Student: The target is the protein component of ribonuclease P from Buchnera aphidicola, and the binder is a nanobody. How does the starting design sit on it?

Target sequence: MNKNYFFSKKLRLLNYVDINKVYKNHSFFRIKAFQMIILSRLSYLEYPRLCINISKKYIKLSCDRNRIKRLVRESFRKLQYDLIKMDYIILFTSNISNISNIILNRNLGNLWNYYVFPNY

Starting nanobody: EVQLVESGGGLVQPGGSLRLSCTASGMDGRILLMGWYRQAPGNQRELAATIFLGIVTNYADSVKGRFTISRDKNTVYLQMNSLKPEDTAVYYCHLVLAKRGYALKEYWGQGTQVTVSS

This is the structural model for those sequences.
Amino acid sequence: MNKNYFFSKKLRLLNYVDINKVYKNHSFFRIKAFQMIILSRLSYLEYPRLCINISKKYIKLSCDRNRIKRLVRESFRKLQYDLIKMDYIILFTSNISNISNIILNRNLGNLWNYYVFPNY
Amino acid sequence: EVQLVESGGGLVQPGGSLRLSCTASGMDGRILLMGWYRQAPGNQRELAATIFLGIVTNYADSVKGRFTISRDKNTVYLQMNSLKPEDTAVYYCHLVLAKRGYALKEYWGQGTQVTVSS
């Protein structure tokens, strides 16, 4: 069957209990780069899941937060079959609203690459 | 088929040291996580140490500063220093594999006994 690359509902990490499990020190793994952090946790599901946590403290304008969320979702959905099937939270450690879409997309790709299977 | 071969357990006096090793073979995926769990009689199996992607380590509070986990290729090591009677347990090697297109799979060793007594 043909694969779809939609950011479908199953890819969304929404359950509070499951989100909290990713935050706990005993169960998460942390990669930090490009003023972003990816937290990850083993899930044993057949697909990866994503939660995006953008603090209004760092990124104050709603349009900037929505732009960044869209870019993150786009990068994740395109990689959904290549990513290790874990639960992910992406966090932002500073205001990156002035970073261009081209640079942000490149940085997201490099960050996700820690969790992508190598091609043959 | 995936196999985990453990070694390095034994009897040691309090304050002594042991080094556990576990070698994984027969894998058809990427090693995501290796680690050690331990189980004392009458207790639940508990985490001692893990190493994720060969770089990110986690330790139980009870072993921090005394135990060191490391990985070289398919072999994980647990250096156990300043051993206490409370460290007496069966130590189990833990492996999590990631394979493209599949959910994560976990595997357990048969266990190696560590006994700390005077």

Tutor: Every structure and outcome here is a prediction, with no binding measurements behind it. Numbering is sequential, without an antibody scheme.

In the binder's CDR1, Leu32 rests on target Ile84 and Leu33 on target Phe29. Phe52 in CDR2 nestles among the target's Phe29, Met86 and Tyr115. CDR3 covers target Leu42, Tyr44 and Phe117, with a salt bridge from binder Arg100 to target Asp82 and a hydrogen bond from binder Glu106 to target Tyr44. Each trial alters the best design so far, called the parent.

Student: The first trial changes the binder's phenylalanine 52 to tyrosine and tyrosine 102 to phenylalanine. What happens?

Tutor: Predicted binding is much weaker, and the binder has no reliable placement. In the parent, Tyr102 only grazes target Glu46 and Lys85, while Phe52 sits in a largely nonpolar patch. A hydroxyl may be costly there, but this trial cannot separate the changes.

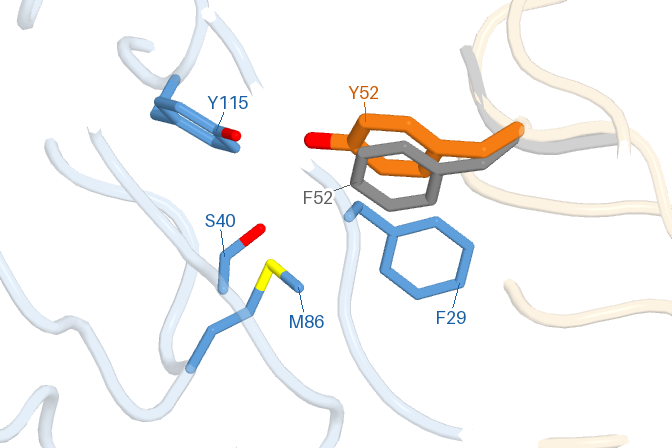
Phenylalanine 52 to tyrosine, overlaid on the parent's pose near target Phe29, Met86 and Tyr115, with the old side chain gray, the new one orange and target residues blue. Dashes in these pictures mark polar contacts in a single prediction; the text goes by what most predictions agree on, which may be fewer bonds.

Student: What about leucine 32 to asparagine?

Tutor: Predicted affinity decreases sharply, leaving no dependable pose. The CDR1 leucine lies against target Ile84, and a polar amide is probably a poor partner for that hydrocarbon side chain.

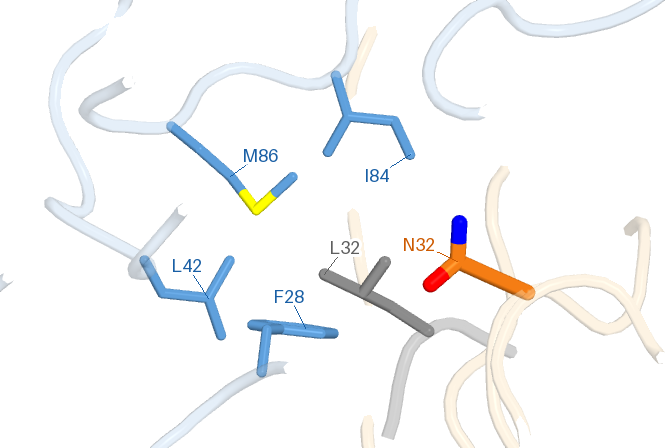
Leucine 32 to asparagine, near target Leu42, Ile84 and Met86.

Student: And leucine 104 to tyrosine, in CDR3?

Tutor: It comes out behind in the prediction. Tyrosine keeps leucine's contacts with target Leu42 and Tyr44 and adds a hydrogen bond to the latter. Binder Arg30 and Leu53 also gain contacts around target Tyr114 to Val116. However, binder Val96 loses target Leu42, and Glu106 loses its hydrogen bond, so the larger ring may crowd its neighbours.

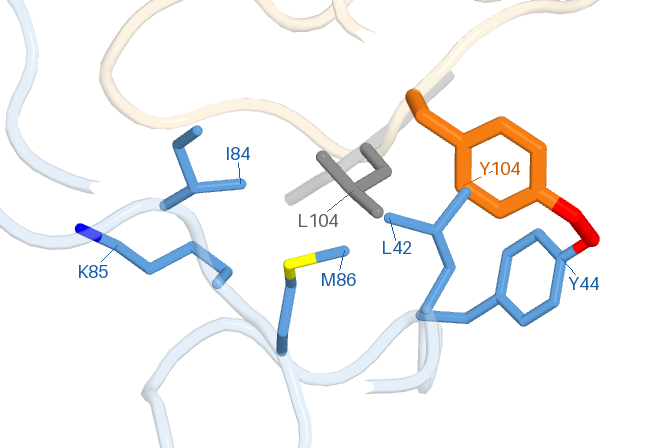
Leucine 104 to tyrosine, beside target Leu42 and Tyr44.

Student: How does alanine 98 to leucine fare?

Tutor: Predicted binding is far weaker, and the complex becomes uncertain. This CDR3 alanine touches target Phe117. Leucine suits an aromatic partner chemically, so the likely problem is lack of room.

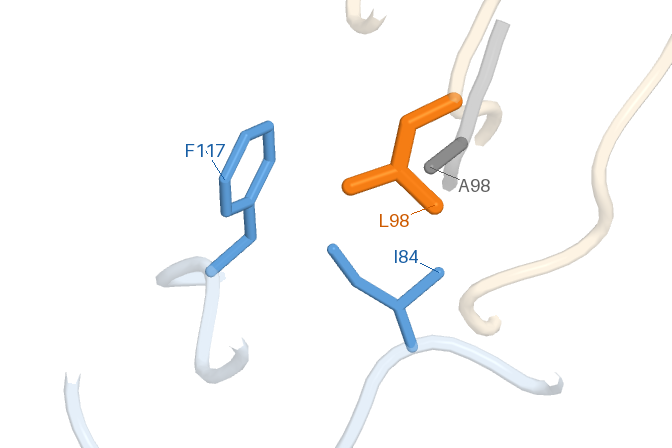
Alanine 98 to leucine, beside target Ile84 and Phe117.

Student: What does glutamate 106 to isoleucine do?

Tutor: It falls far behind in the prediction, with no convincing pose. The glutamate both leans on target Tyr44 and hydrogen-bonds to it. Isoleucine's side chain cannot make that bond, which may explain the loss.

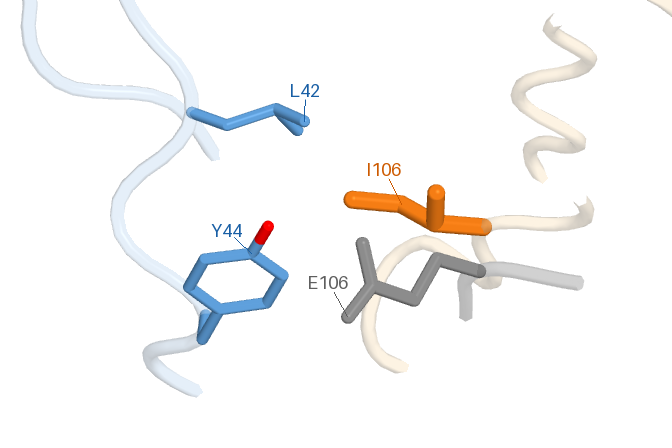
Glutamate 106 to isoleucine, near target Leu42 and Tyr44.

Student: Suppose we combine leucine 53 to isoleucine with alanine 103 to glutamine?

Tutor: Predicted affinity decreases greatly, and the binder's position is unresolved. Leu53 in CDR2 only brushes target Tyr114 and Tyr115, while Ala103 in CDR3 sits against target Glu46. Branching near the backbone or glutamine's extra length could be responsible, but neither is tested alone.

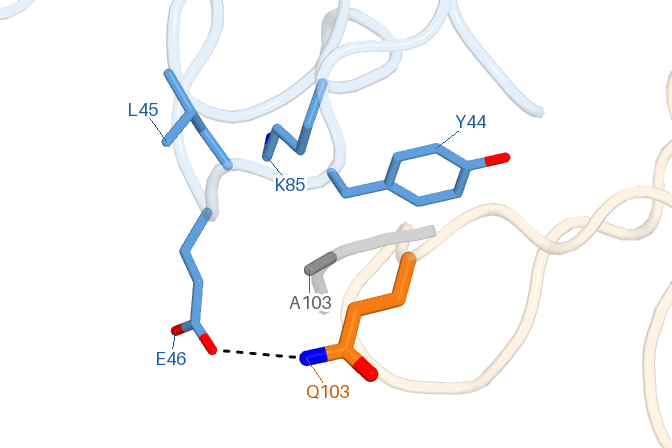
Alanine 103 to glutamine, near target Tyr44, Glu46 and Lys85.

Student: And leucine 32 to arginine?

Tutor: Predicted binding is much weaker, again without a trustworthy pose. This puts a charge where leucine meets target Ile84. Together with the asparagine result, it suggests that the spot needs a nonpolar side chain.

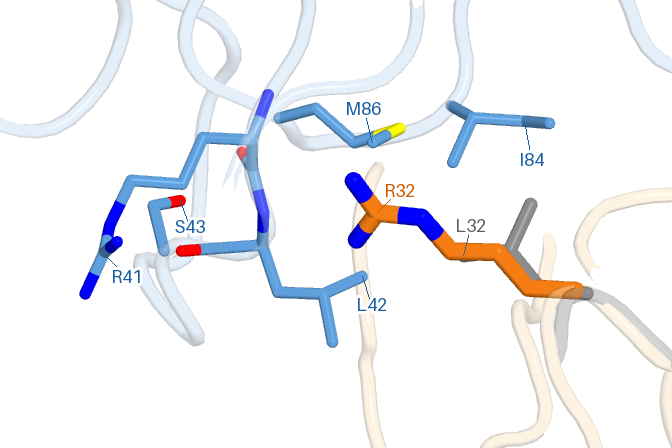
Leucine 32 to arginine, overlaid on the parent's pose near target Leu42, Ile84 and Met86.

Student: What comes of valine 56 to isoleucine?

Tutor: Predicted affinity is about the same. The CDR2 valine skims target Arg30, whereas isoleucine settles against target Ile31. The new contact brings no clear benefit, so valine stays.

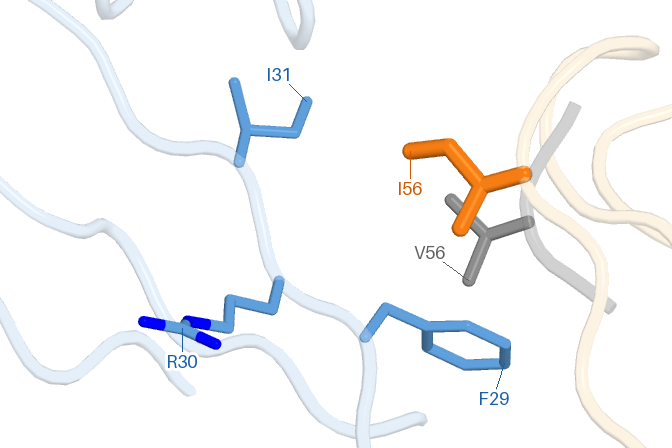
Valine 56 to isoleucine, near target Phe29, Arg30 and Ile31.

Student: What if tyrosine 102 to phenylalanine is made alone?

Tutor: It comes out level in the prediction, and the parent stays. Either ring makes only glancing contact with target Glu46 and Lys85, so the hydroxyl seems dispensable. That points to Tyr52 as the likely cause of the first trial's loss.

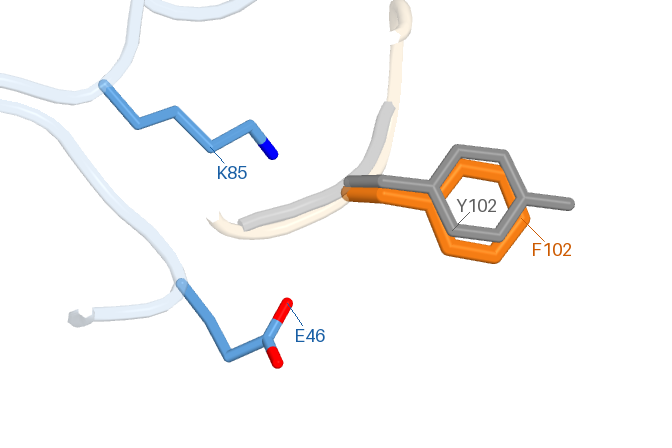
Tyrosine 102 to phenylalanine, near target Glu46 and Lys85.

Student: How about leucine 33 to tyrosine, in CDR1?

Tutor: Predicted binding is weaker. Tyrosine keeps leucine's contact with target Phe29 and also reaches target Phe28 and Leu42. Meanwhile, binder Phe52 loses target Met86, and binder Arg100 loses its hydrogen bond to the backbone of target Pro118. The added bulk may shift the binder out of its fit.

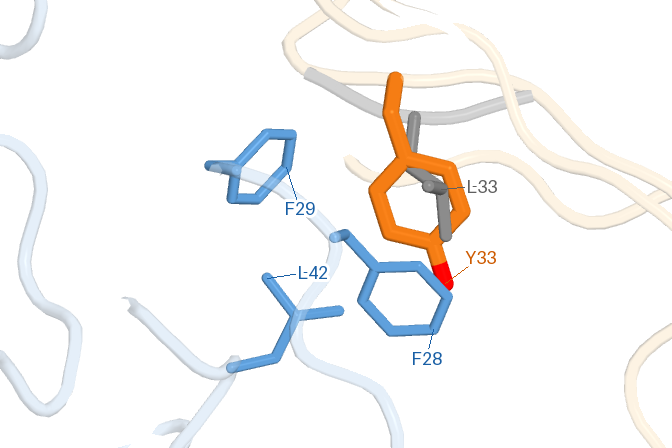
Leucine 33 to tyrosine, among target Phe28, Phe29 and Leu42.

Student: What happens with the binder's arginine 30 to phenylalanine?

Tutor: Predicted affinity increases, and this becomes the parent. The CDR1 arginine hardly engages target Ile84 and Val116, whereas phenylalanine lies against target Pro118. Aromatic rings pair well with proline, which may outweigh the loss of binder Arg100's hydrogen bonds to the backbone of target Phe117 and Pro118.

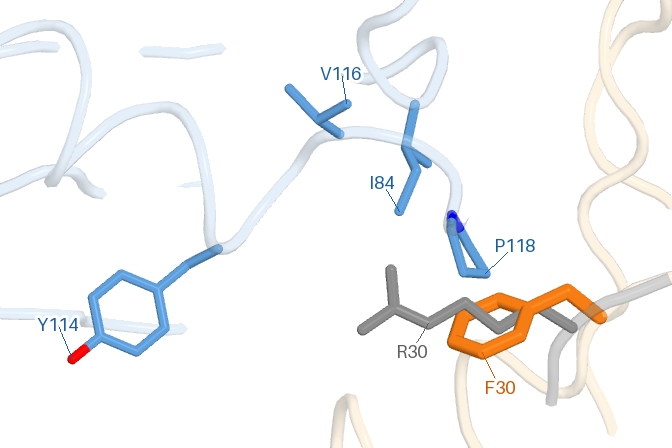
Arginine 30 to phenylalanine, near target Ile84, Val116 and Pro118.

Student: With Phe30 in place, what about lysine 105 to tyrosine?

Tutor: It lands far behind in the prediction, with no reliable pose. This CDR3 lysine has no lasting contact with the target, so the contacts do not explain the result.

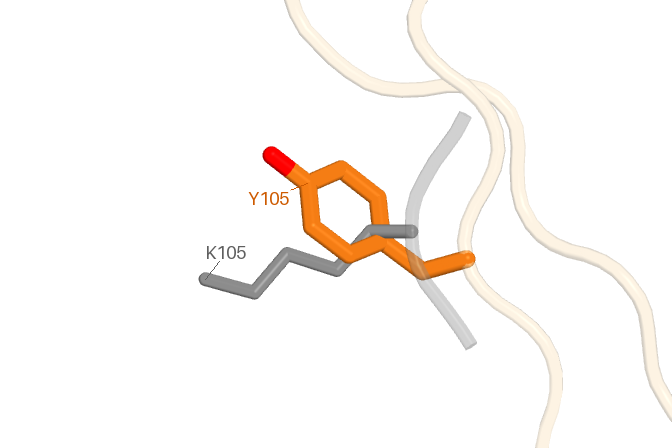
Lysine 105 to tyrosine, with no target residue close enough to draw.

Student: And leucine 104 to arginine?

Tutor: Predicted affinity decreases steeply, and the binder finds no clear seat. Leucine fits against target Leu42 and Tyr44, where arginine brings both length and charge. Since tyrosine also loses ground, the site seems to prefer something compact and nonpolar.

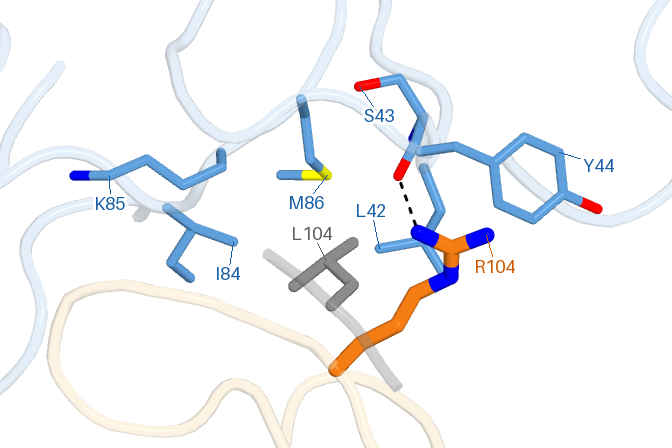
Leucine 104 to arginine, near target Leu42, Tyr44 and Lys85.

Student: What about valine 56 to glutamate together with arginine 100 to valine?

Tutor: Predicted binding is far weaker, and the arrangement of the complex is uncertain. Binder Val56 lightly touches target Arg30 and Ile31, while Arg100 pairs with target Asp82 and lies along Phe117. Valine cannot form that salt bridge, a plausible cause, though the new charge at 56 may contribute too.

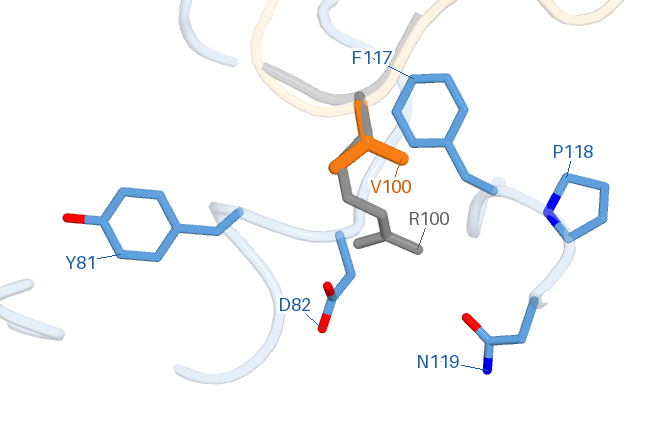
Arginine 100 to valine, near target Asp82, Phe117 and Pro118.

Student: How do asparagine 58 to leucine and glutamate 106 to aspartate fare together?

Tutor: The pair comes out ahead in the prediction, and both join Phe30 in the parent. Asn58 in CDR2 touches target His26 and hydrogen-bonds to its backbone. Leucine gives up the bond but touches both His26 and target Phe29. Asp106 keeps glutamate's contact and hydrogen bond with target Tyr44. Elsewhere, binder Leu33, Thr50 and Ile55 gain contacts with target Leu42, Phe29 and Tyr114, respectively. Broader nonpolar contact may be the reason, but neither change can be credited alone.

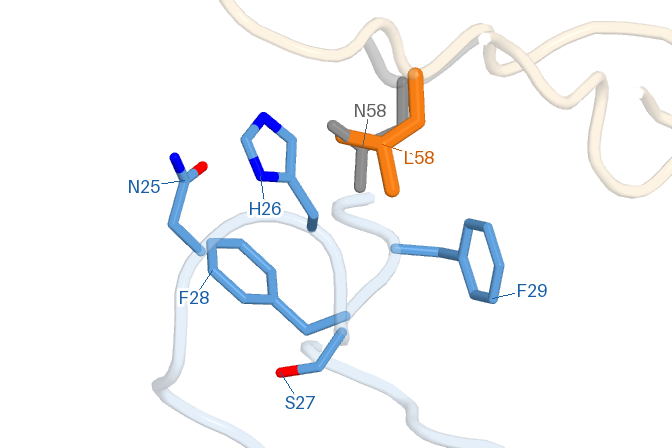
Asparagine 58 to leucine, near target His26, Phe28 and Phe29.

Student: And phenylalanine 52 to leucine?

Tutor: Predicted binding is stronger, so this change is kept too. Leucine holds on to target Phe29 and Tyr115 but lets go of Met86. Binder Val56 now reaches target Phe29, while Arg100 loses a hydrogen bond to the backbone of target Tyr81. A smaller nonpolar side chain may let CDR2 settle better, which also fits the apparent cost of tyrosine here.

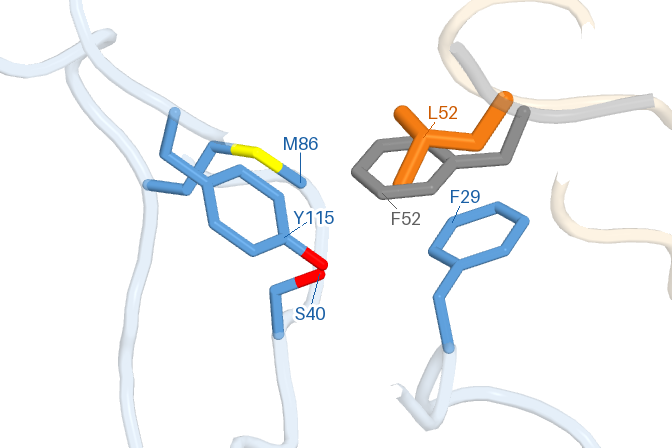
Phenylalanine 52 to leucine, near target Phe29, Met86 and Tyr115.

Student: Which design is best overall?

Tutor: The one carrying Phe30, Leu52, Leu58 and Asp106. It comes out far ahead of the start in the prediction, and its interface is modelled with confidence.

Final nanobody: EVQLVESGGGLVQPGGSLRLSCTASGMDGFILLMGWYRQAPGNQRELAATILLGIVTLYADSVKGRFTISRDKNTVYLQMNSLKPEDTAVYYCHLVLAKRGYALKDYWGQGTQVTVSS

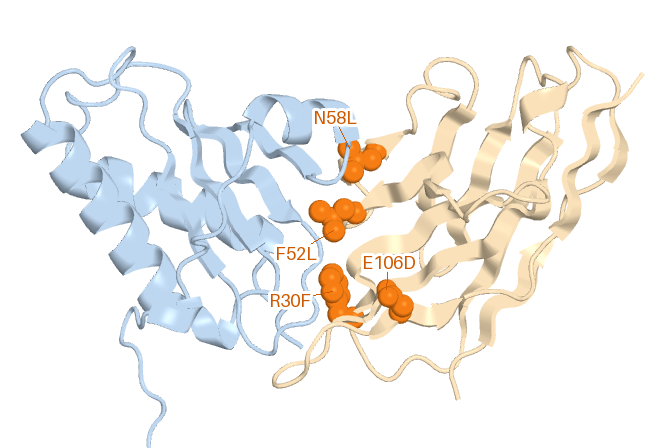
The whole final complex, with the target pale blue, the binder pale orange and the side chains that differ from the start as orange spheres.

Student: So what does this target want from a binder?

Tutor: The predictions favor a close-fitting, mostly nonpolar surface. Target Phe29 is a hub, surrounded by binder Leu33, Thr50, Leu52, Val56 and Leu58, and leucine does better than the aromatics tried at 33 and 52. Binder position 32 wants a nonpolar side chain against target Ile84 and Met86, and position 30 suits a ring against target Pro118. In CDR3, the favored choices are small alanine at 98 beside target Phe117 and leucine at 104 against target Leu42 and Tyr44.

The polar contacts to preserve are an acidic residue at binder position 106, hydrogen-bonded to target Tyr44, and probably Arg100, paired with target Asp82. The predictions argue against polar or charged side chains at 32 and 104, extra bulk at 33, 52, 98 and 104, and tyrosine at 105, even though the lysine there makes no steady contact.